The binder covers a patch of the CRISPR-associated endoribonuclease Cas2 where loops rich in acidic residues lie beside helices bearing lysine, arginine and nonpolar side chains. It is an antibody Fv, with residues numbered sequentially along each chain rather than by an antibody scheme. Nothing here is measured: structures and effects on binding are all computed predictions.

Target: MTTGLLFSAKQFCLVSYDVVEDRARLRIMKLLKAHGFRVQKSVFECILSEAQIANLGKRLAKLIDEETDSVRIYRLCGECRGRVEVLGSGEVSEIPLVTVV

Starting design: VH: QVQLVQSGAEVKKPGSSVKVSCKASGYTFSRYAISWVRQAPGQGLEYLGYINLKHDTANYNDKFKGRVTITADKSTSTAYMELSSLRSEDTAVYYCARLSDTEGRKATDVWGQGTMVTVSS VL: DVVMTQSPLSLPVTLGQPASISCRSSQSSSSLFADYSLYWFQQRPGQSPRRLIYKGSDRDSGVPDRFSGSGSGTDFTLKISRVEAEDVGVYYCMQHLQGKATFGQGTKLEIK

The two are predicted to dock like this:
Amino acid sequence: MTTGLLFSAKQFCLVSYDVVEDRARLRIMKLLKAHGFRVQKSVFECILSEAQIANLGKRLAKLIDEETDSVRIYRLCGECRGRVEVLGSGEVSEIPLVTVV
Amino acid sequence: QVQLVQSGAEVKKPGSSVKVSCKASGYTFSRYAISWVRQAPGQGLEYLGYINLKHDTANYNDKFKGRVTITADKSTSTAYMELSSLRSEDTAVYYCARLSDTEGRKATDVWGQGTMVTVSS
Amino acid sequence: DVVMTQSPLSLPVTLGQPASISCRSSQSSSSLFADYSLYWFQQRPGQSPRRLIYKGSDRDSGVPDRFSGSGSGTDFTLKISRVEAEDVGVYYCMQHLQGKATFGQGTKLEIK
């Protein structure tokens, strides 16, 4: 359960990366582990507010080489998130139900 | 010592093609991209495109779509830029460059010496 | 297509005085990565270009700290806090965003 974010809309984000340099790749993995759940070697599911997405974007931009590396952030709407299918092991991360006050 | 050494100057006729080579040394060629930039006499810099050597994929400036092809030969550590259907306005110095910018590697750039391509009738 | 507009195009400066060069992108600033998309290059007379600033504000290795980059959205600035004789040349901004890279038209810096 996410506490302290009662008024923040959270968004399901799929984050994937392809990074050549080992140290940068490790730093990106550690950064994303602090923000979400690792579902594949280089794929994370993150449930983030707009402010968290902006901060994550800033930190990711500093870690990659723009000509050899890439990071993709897919912001899924609720309907689109509901259509995610998994073959094999694992689950899709769920957005906690929050009461707006 | 990291170096990019380019092929020599060329004089071409309109409608023909030119292929400029860029030989890399002093680093692991396949771990970096190679960018191509040109500069017409007395003019500014113009970005042509780059090749990602890990995936062997190229990205091109839309202005040159259909006329520019960027390739590489990993066995010789050499990148190539080919420009077809040449026009007089393609007269320029053509540069290759390695433009690493990740904090995980020391941020530094390396440029070739430039290749003058003259297109004249 | 993205257009990068530099101002001024010609910049005479007194030795030891500060200099400032502006660069504006025609591309929308809605990207999360826009602030980190800008690069600055120097080309001294008769030389290949040299990168000074990457990702908006970070200095390349060996670039003196009198050079600084700043900006956000579509508006970016290169500052030289105290111009030296070796700074004569042409300065280019470049935006690299979403796989596309575009240079500005250049700013010629000269000592008065």

Each variant is made from the parent, the best design so far, and compared with it.

Light Tyr39, in CDR-L1, only grazes target Glu66. What does phenylalanine in place of Tyr39 do to predicted affinity?

It lowers it, and the starting design remains the parent. The variant cannot be placed reliably on the target, so its contacts are unknown. Only a hydroxyl is removed, which suggests that this group matters more than its slight contact implies.

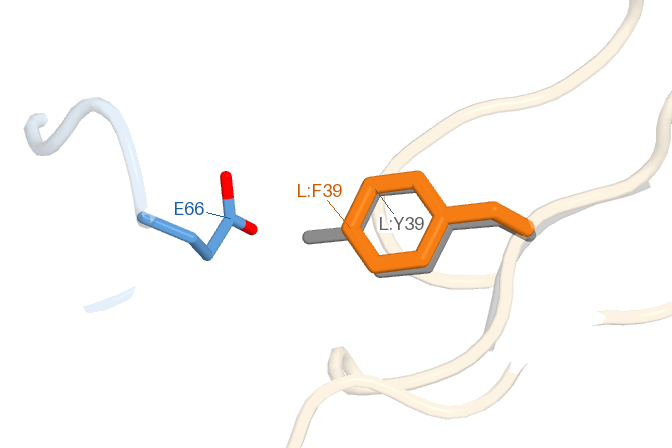
Phenylalanine in place of light Tyr39 near target Glu66, with the old side chain gray, the new one orange and target residues blue. Throughout, dashed lines are the polar contacts of just the one model drawn; some don't hold up in repeat predictions, and the text doesn't count them.

Heavy Thr102, in CDR-H3, hydrogen-bonds to the backbone of target Leu63 and rests against target Asp65. Does lysine in place of Thr102 push predicted affinity up or down?

Down, so threonine stays. No dependable structure emerges, but a long, charged side chain probably cannot reproduce the close backbone contact of a small hydroxyl, even with acidic residues nearby.

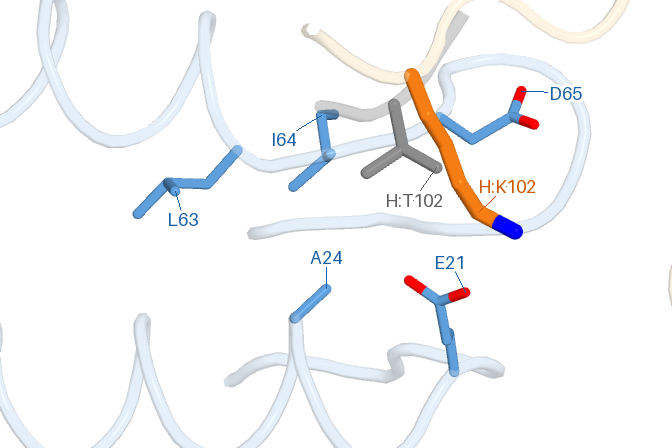
Lysine in place of heavy Thr102, with target Leu63, Ile64 and Asp65.

Light Asp58, in CDR-L2, forms a salt bridge with target Lys62. Does glutamine in place of Asp58 leave the target more firmly bound than the parent does?

No, less firmly, by the prediction, and aspartate is kept. The modelled complex is too uncertain to read. Glutamine can hydrogen-bond but has no charge, so loss of the salt bridge is the likely cost.

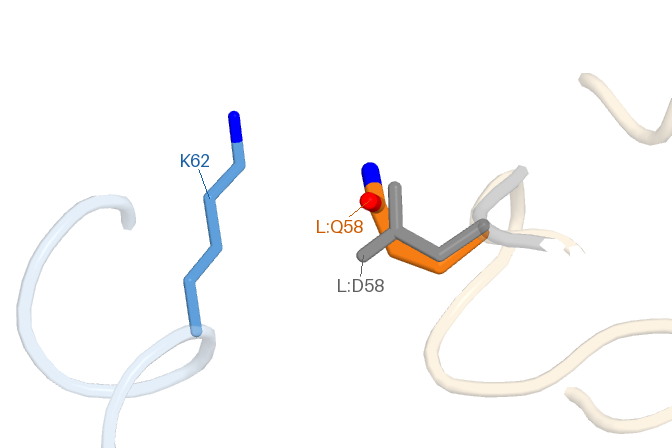
Glutamine in place of light Asp58, with target Lys62.

Heavy Leu99, in CDR-H3, brushes target Asp65 and Glu67. Is the variant with serine in place of Leu99 predicted to bind more strongly?

No, it appears comparable, and the parent stands. Serine touches the same residues just as lightly. Elsewhere, heavy Arg31 gains a salt bridge with target Glu21 while heavy Ser35 loses its hydrogen bond to target Glu67, among other shifts that may cancel out.

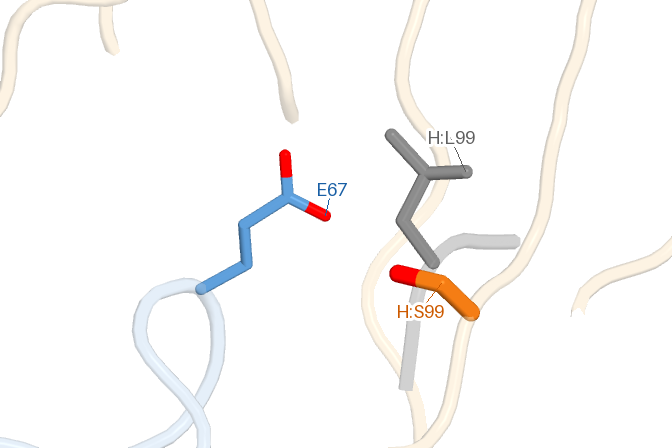
Serine in place of heavy Leu99, with target Glu67.

Light Lys55, in CDR-L2, lies against target Ala61 and hydrogen-bonds to the backbone of target Ala61 and Ile64, while its own backbone bonds to target Lys62. With histidine in place of Lys55, does the binder gain or lose affinity?

It is predicted to lose affinity, so lysine remains. There is no trustworthy pose to inspect. Histidine, shorter and mostly neutral, is plausibly a poor partner for the backbone carbonyls at the end of this target helix.

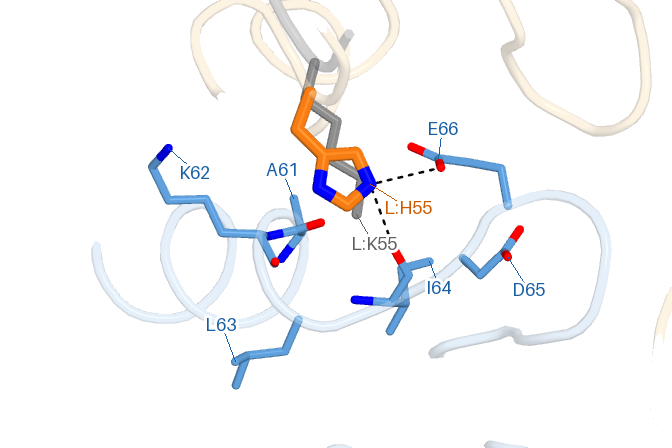
Histidine in place of light Lys55, with target residues Ala61 through Glu66.

Heavy Gly104, in CDR-H3, scarcely reaches target Glu21. What does phenylalanine in place of Gly104 do to predicted affinity?

It raises it, and this variant becomes the parent. The ring settles against target Arg23, Ala24 and Leu63, and heavy Arg31 and Arg105 both gain salt bridges with target Glu21. The benefit probably comes from covering nonpolar surface that glycine leaves open.

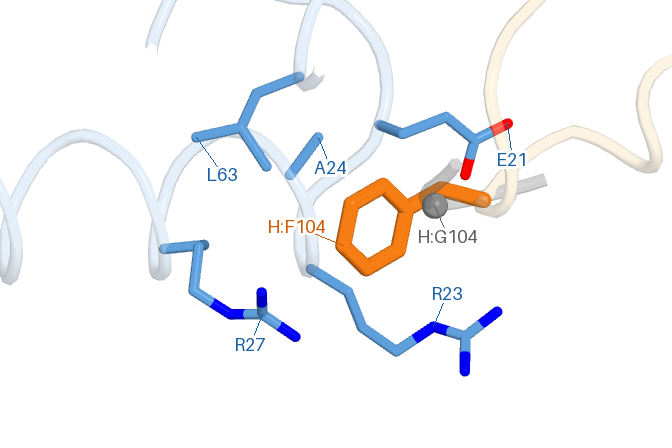
Phenylalanine in place of heavy Gly104, with target Glu21, Arg23, Ala24 and Leu63.

Heavy Arg31, in CDR-H1, now pairs with target Glu21, besides touching target Val20 and hydrogen-bonding to its backbone. Does tyrosine in place of Arg31 move predicted affinity up or down?

In neither direction, it seems, and the parent is unchanged. Tyrosine keeps the packing against target Val20 but neither polar contact, which suggests that those contacts add little net strength.

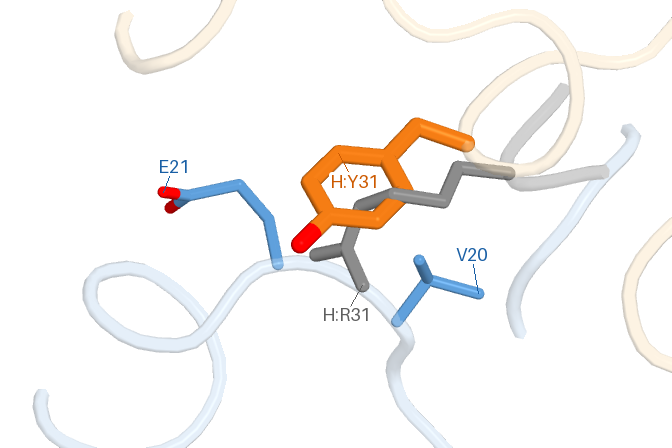
Tyrosine in place of heavy Arg31, with target Val20 and Glu21.

Heavy His55, in CDR-H2, hydrogen-bonds to target Asp18. Heavy Asp101, in CDR-H3, sits against the like-charged target Asp65 and bonds to the backbone of target Glu66. With lysine in place of each, is the target held more firmly?

No, about as firmly in the prediction, and neither replacement is kept. Heavy Lys55 forms a salt bridge with target Asp18 and bonds to the backbone of target Thr68, but heavy Lys54 loses its own bridge to that aspartate. Heavy Lys101 merely skims target Ile64. One bridge apparently substitutes for another, and relief from repulsion may be offset by lost contacts.

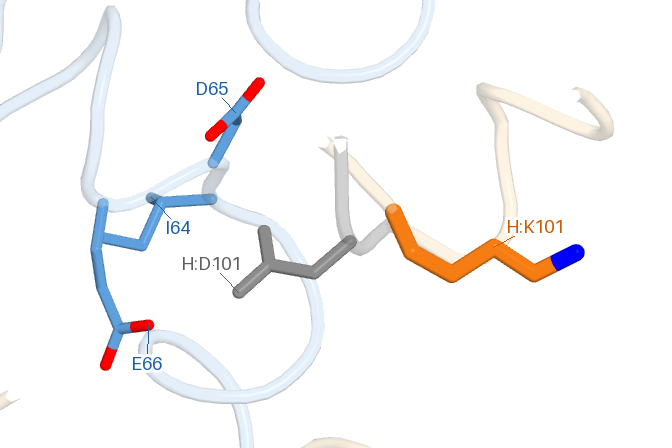
Lysine in place of heavy Asp101, with target Ile64, Asp65 and Glu66.

Light His96, in CDR-L3, lies against target Glu66 and Glu67. Is the variant with arginine in place of His96 predicted to bind more strongly?

Yes, it appears to, and it becomes the parent. Arginine still touches target Glu66 and forms a salt bridge with target Glu67. That glutamate also gains a hydrogen bond from the backbone of heavy Leu99, while losing contact with heavy Tyr47 and Tyr50. A full positive charge beside the acidic loop seems to outweigh those losses.

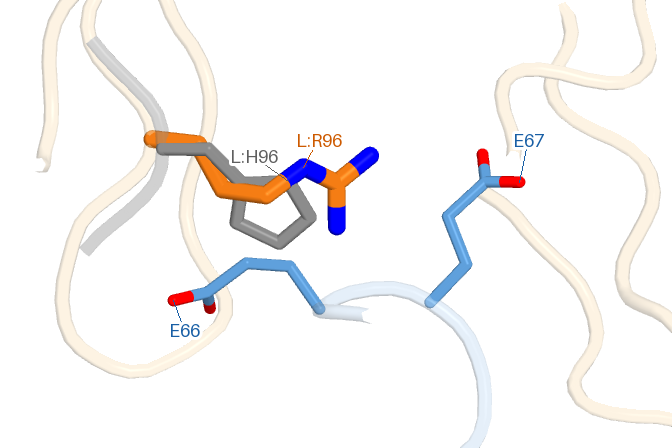
Arginine in place of light His96, with target Glu66 and Glu67.

In this parent, heavy Thr102 rests on target Ile64 and Asp65. Does the variant with serine in place of Thr102 gain or lose affinity?

Neither gain nor loss is predicted, so threonine stays. Serine touches target Asp65 and hydrogen-bonds to the backbone of target Leu63. Taken with the lysine result, this suggests that a small hydroxyl side chain suits the position and that the methyl group is dispensable.

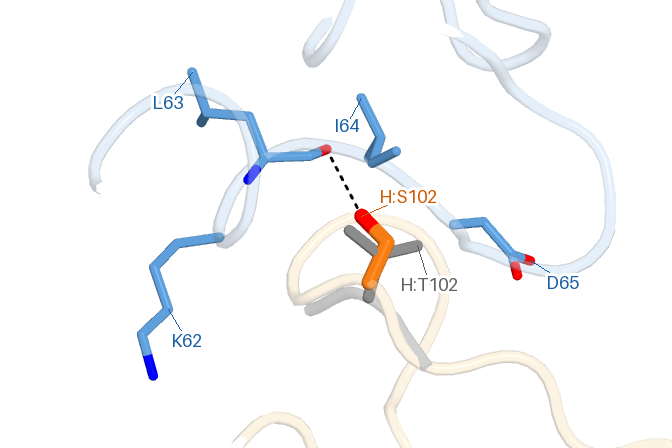
Serine in place of heavy Thr102, with target residues Lys62 through Asp65.

Heavy Leu99 bonds through its backbone to target Glu67, and its CDR-H3 neighbor Ser100 hydrogen-bonds to target Asp65. What do asparagine in place of Leu99 and tyrosine in place of Ser100 together do to predicted affinity?

They lower it, and both are dropped. Asparagine makes only glancing contact, and tyrosine leans on target Asp65 without the hydrogen bond. Heavy Tyr47 and Tyr50 regain target Glu67, but heavy Arg105 loses its bonds to target Asp65 and Thr68 and approaches the like-charged target Arg23. The bulky ring may disrupt this polar network, though neither replacement can be blamed alone.

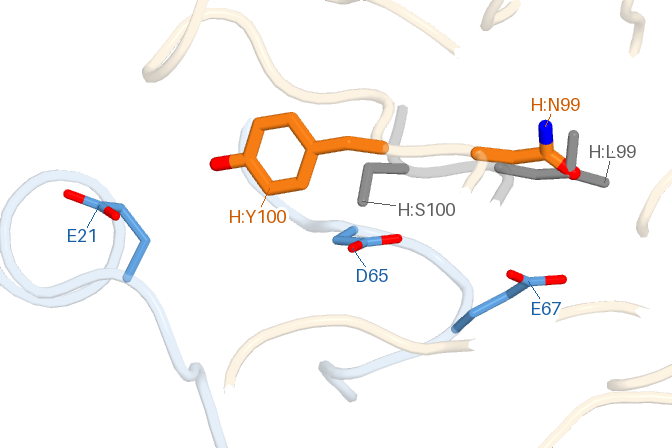
Asparagine and tyrosine in place of heavy Leu99 and Ser100, with target Glu21, Asp65 and Glu67.

Heavy Asn52, in CDR-H2, touches target Thr68 and bonds to its backbone. Light Tyr36, in CDR-L1, lies across target Lys58, Ala61 and Lys62. Do histidine in place of Asn52 and tryptophan in place of Tyr36 push predicted affinity up or down?

Down, by a large margin, and the parent stands. Both new residues keep the old contacts, and the modest shifts elsewhere do not explain the drop. One or both larger side chains may fit only with strain.

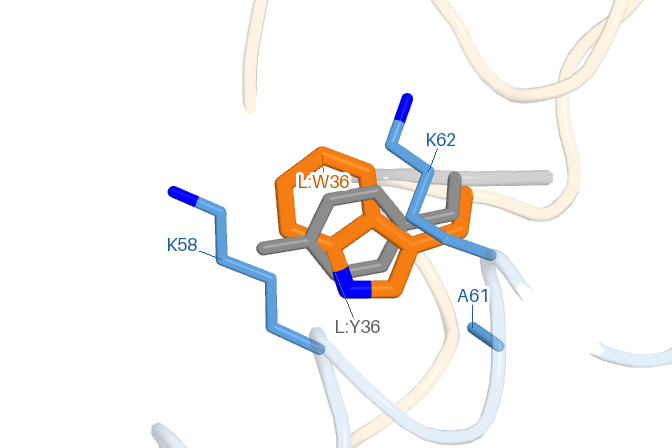
Tryptophan in place of light Tyr36, with target Lys58, Ala61 and Lys62.

Heavy Arg31 still engages target Val20 and pairs with target Glu21. Does asparagine in place of Arg31 leave the target more firmly bound?

No, the computed binding is about as firm, and arginine remains. Asparagine keeps only the packing against target Val20, and heavy Arg105 also loses its bridge to target Glu21. As with tyrosine, charge pairing here looks optional.

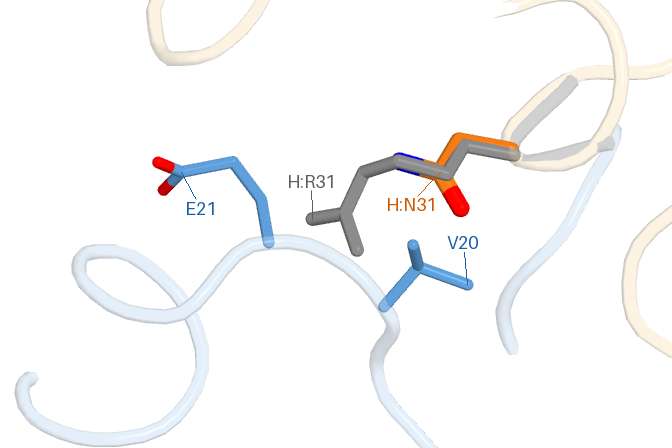
Asparagine in place of heavy Arg31, with target Val20 and Glu21.

Heavy Phe104 covers target Arg23, Ala24 and Leu63, while light Leu32, in CDR-L1, touches target Ile53. Is the variant with leucine in place of Phe104 and isoleucine in place of Leu32 predicted to bind more strongly?

No, it appears comparable, and it is not carried forward. Heavy Leu104 meets target Arg23, Ala24 and Arg27, and light Ile32 meets target Ile53 and Gly57. Both sites seem to accept another hydrophobic side chain, although opposing effects could be hidden in the pair.

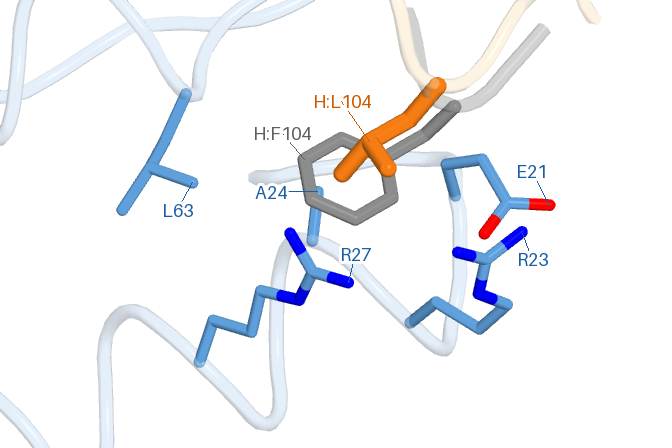
Leucine in place of heavy Phe104, with target Arg23, Ala24, Arg27 and Leu63.

Heavy Lys54, in CDR-H2, rests on target Val20, and light Ser57, in CDR-L2, only just reaches target Lys62. With valine in place of Lys54 and aspartate in place of Ser57, does the binder gain or lose affinity?

It is predicted to gain affinity, and both replacements are kept. Valine fits against target Val20 and Thr68, while aspartate forms a salt bridge with target Lys62. Light Lys55 now also packs against that lysine, and heavy Arg31 loses its packing with target Val20. Nonpolar fit, charge pairing or both could account for the gain.

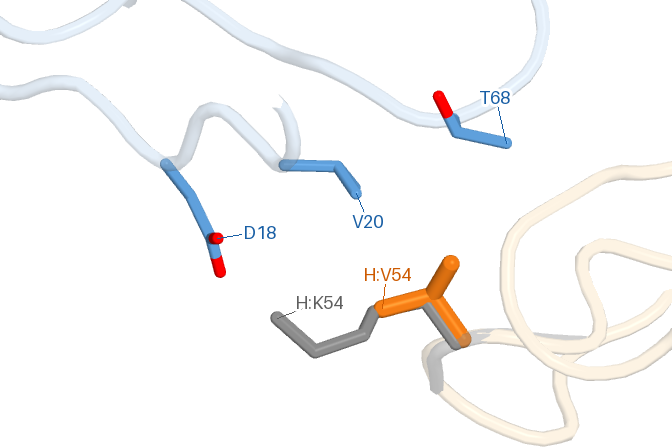
Valine in place of heavy Lys54, with target Asp18, Val20 and Thr68.

This variant is the best overall, carrying heavy Val54 and Phe104 and light Asp57 and Arg96. It is predicted to bind far better than the starting design, and its interface is modelled with confidence.

Final design: VH: QVQLVQSGAEVKKPGSSVKVSCKASGYTFSRYAISWVRQAPGQGLEYLGYINLVHDTANYNDKFKGRVTITADKSTSTAYMELSSLRSEDTAVYYCARLSDTEFRKATDVWGQGTMVTVSS VL: DVVMTQSPLSLPVTLGQPASISCRSSQSSSSLFADYSLYWFQQRPGQSPRRLIYKGDDRDSGVPDRFSGSGSGTDFTLKISRVEAEDVGVYYCMQRLQGKATFGQGTKLEIK

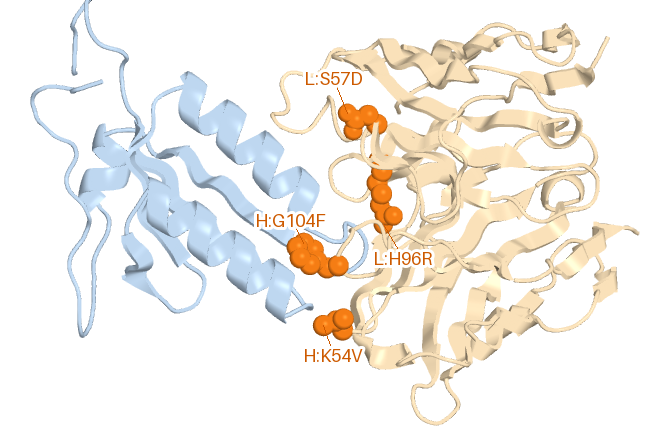
The whole final complex, with the target pale blue, the binder pale orange and the side chains that differ from the start as orange spheres.

At the target's acidic loop, Asp65 to Glu67, the predictions favor arginine at light 96, alongside heavy Arg105 and small hydroxyl side chains at heavy 100 and 102. Around target Lys62 they favor aspartate at light 58 and possibly 57, with lysine at light 55 to reach the target backbone. Target Arg23, Ala24 and Leu63 call for a sizeable hydrophobic residue at heavy 104, and valine at heavy 54 appears to suit target Val20. Heavy 31 is permissive.

The predictions argue against lysine at heavy 102, despite the nearby acids, and against removing the hydroxyl of light Tyr39. On the less direct evidence of paired replacements, they also discourage added bulk at heavy 52, heavy 100 and light 36.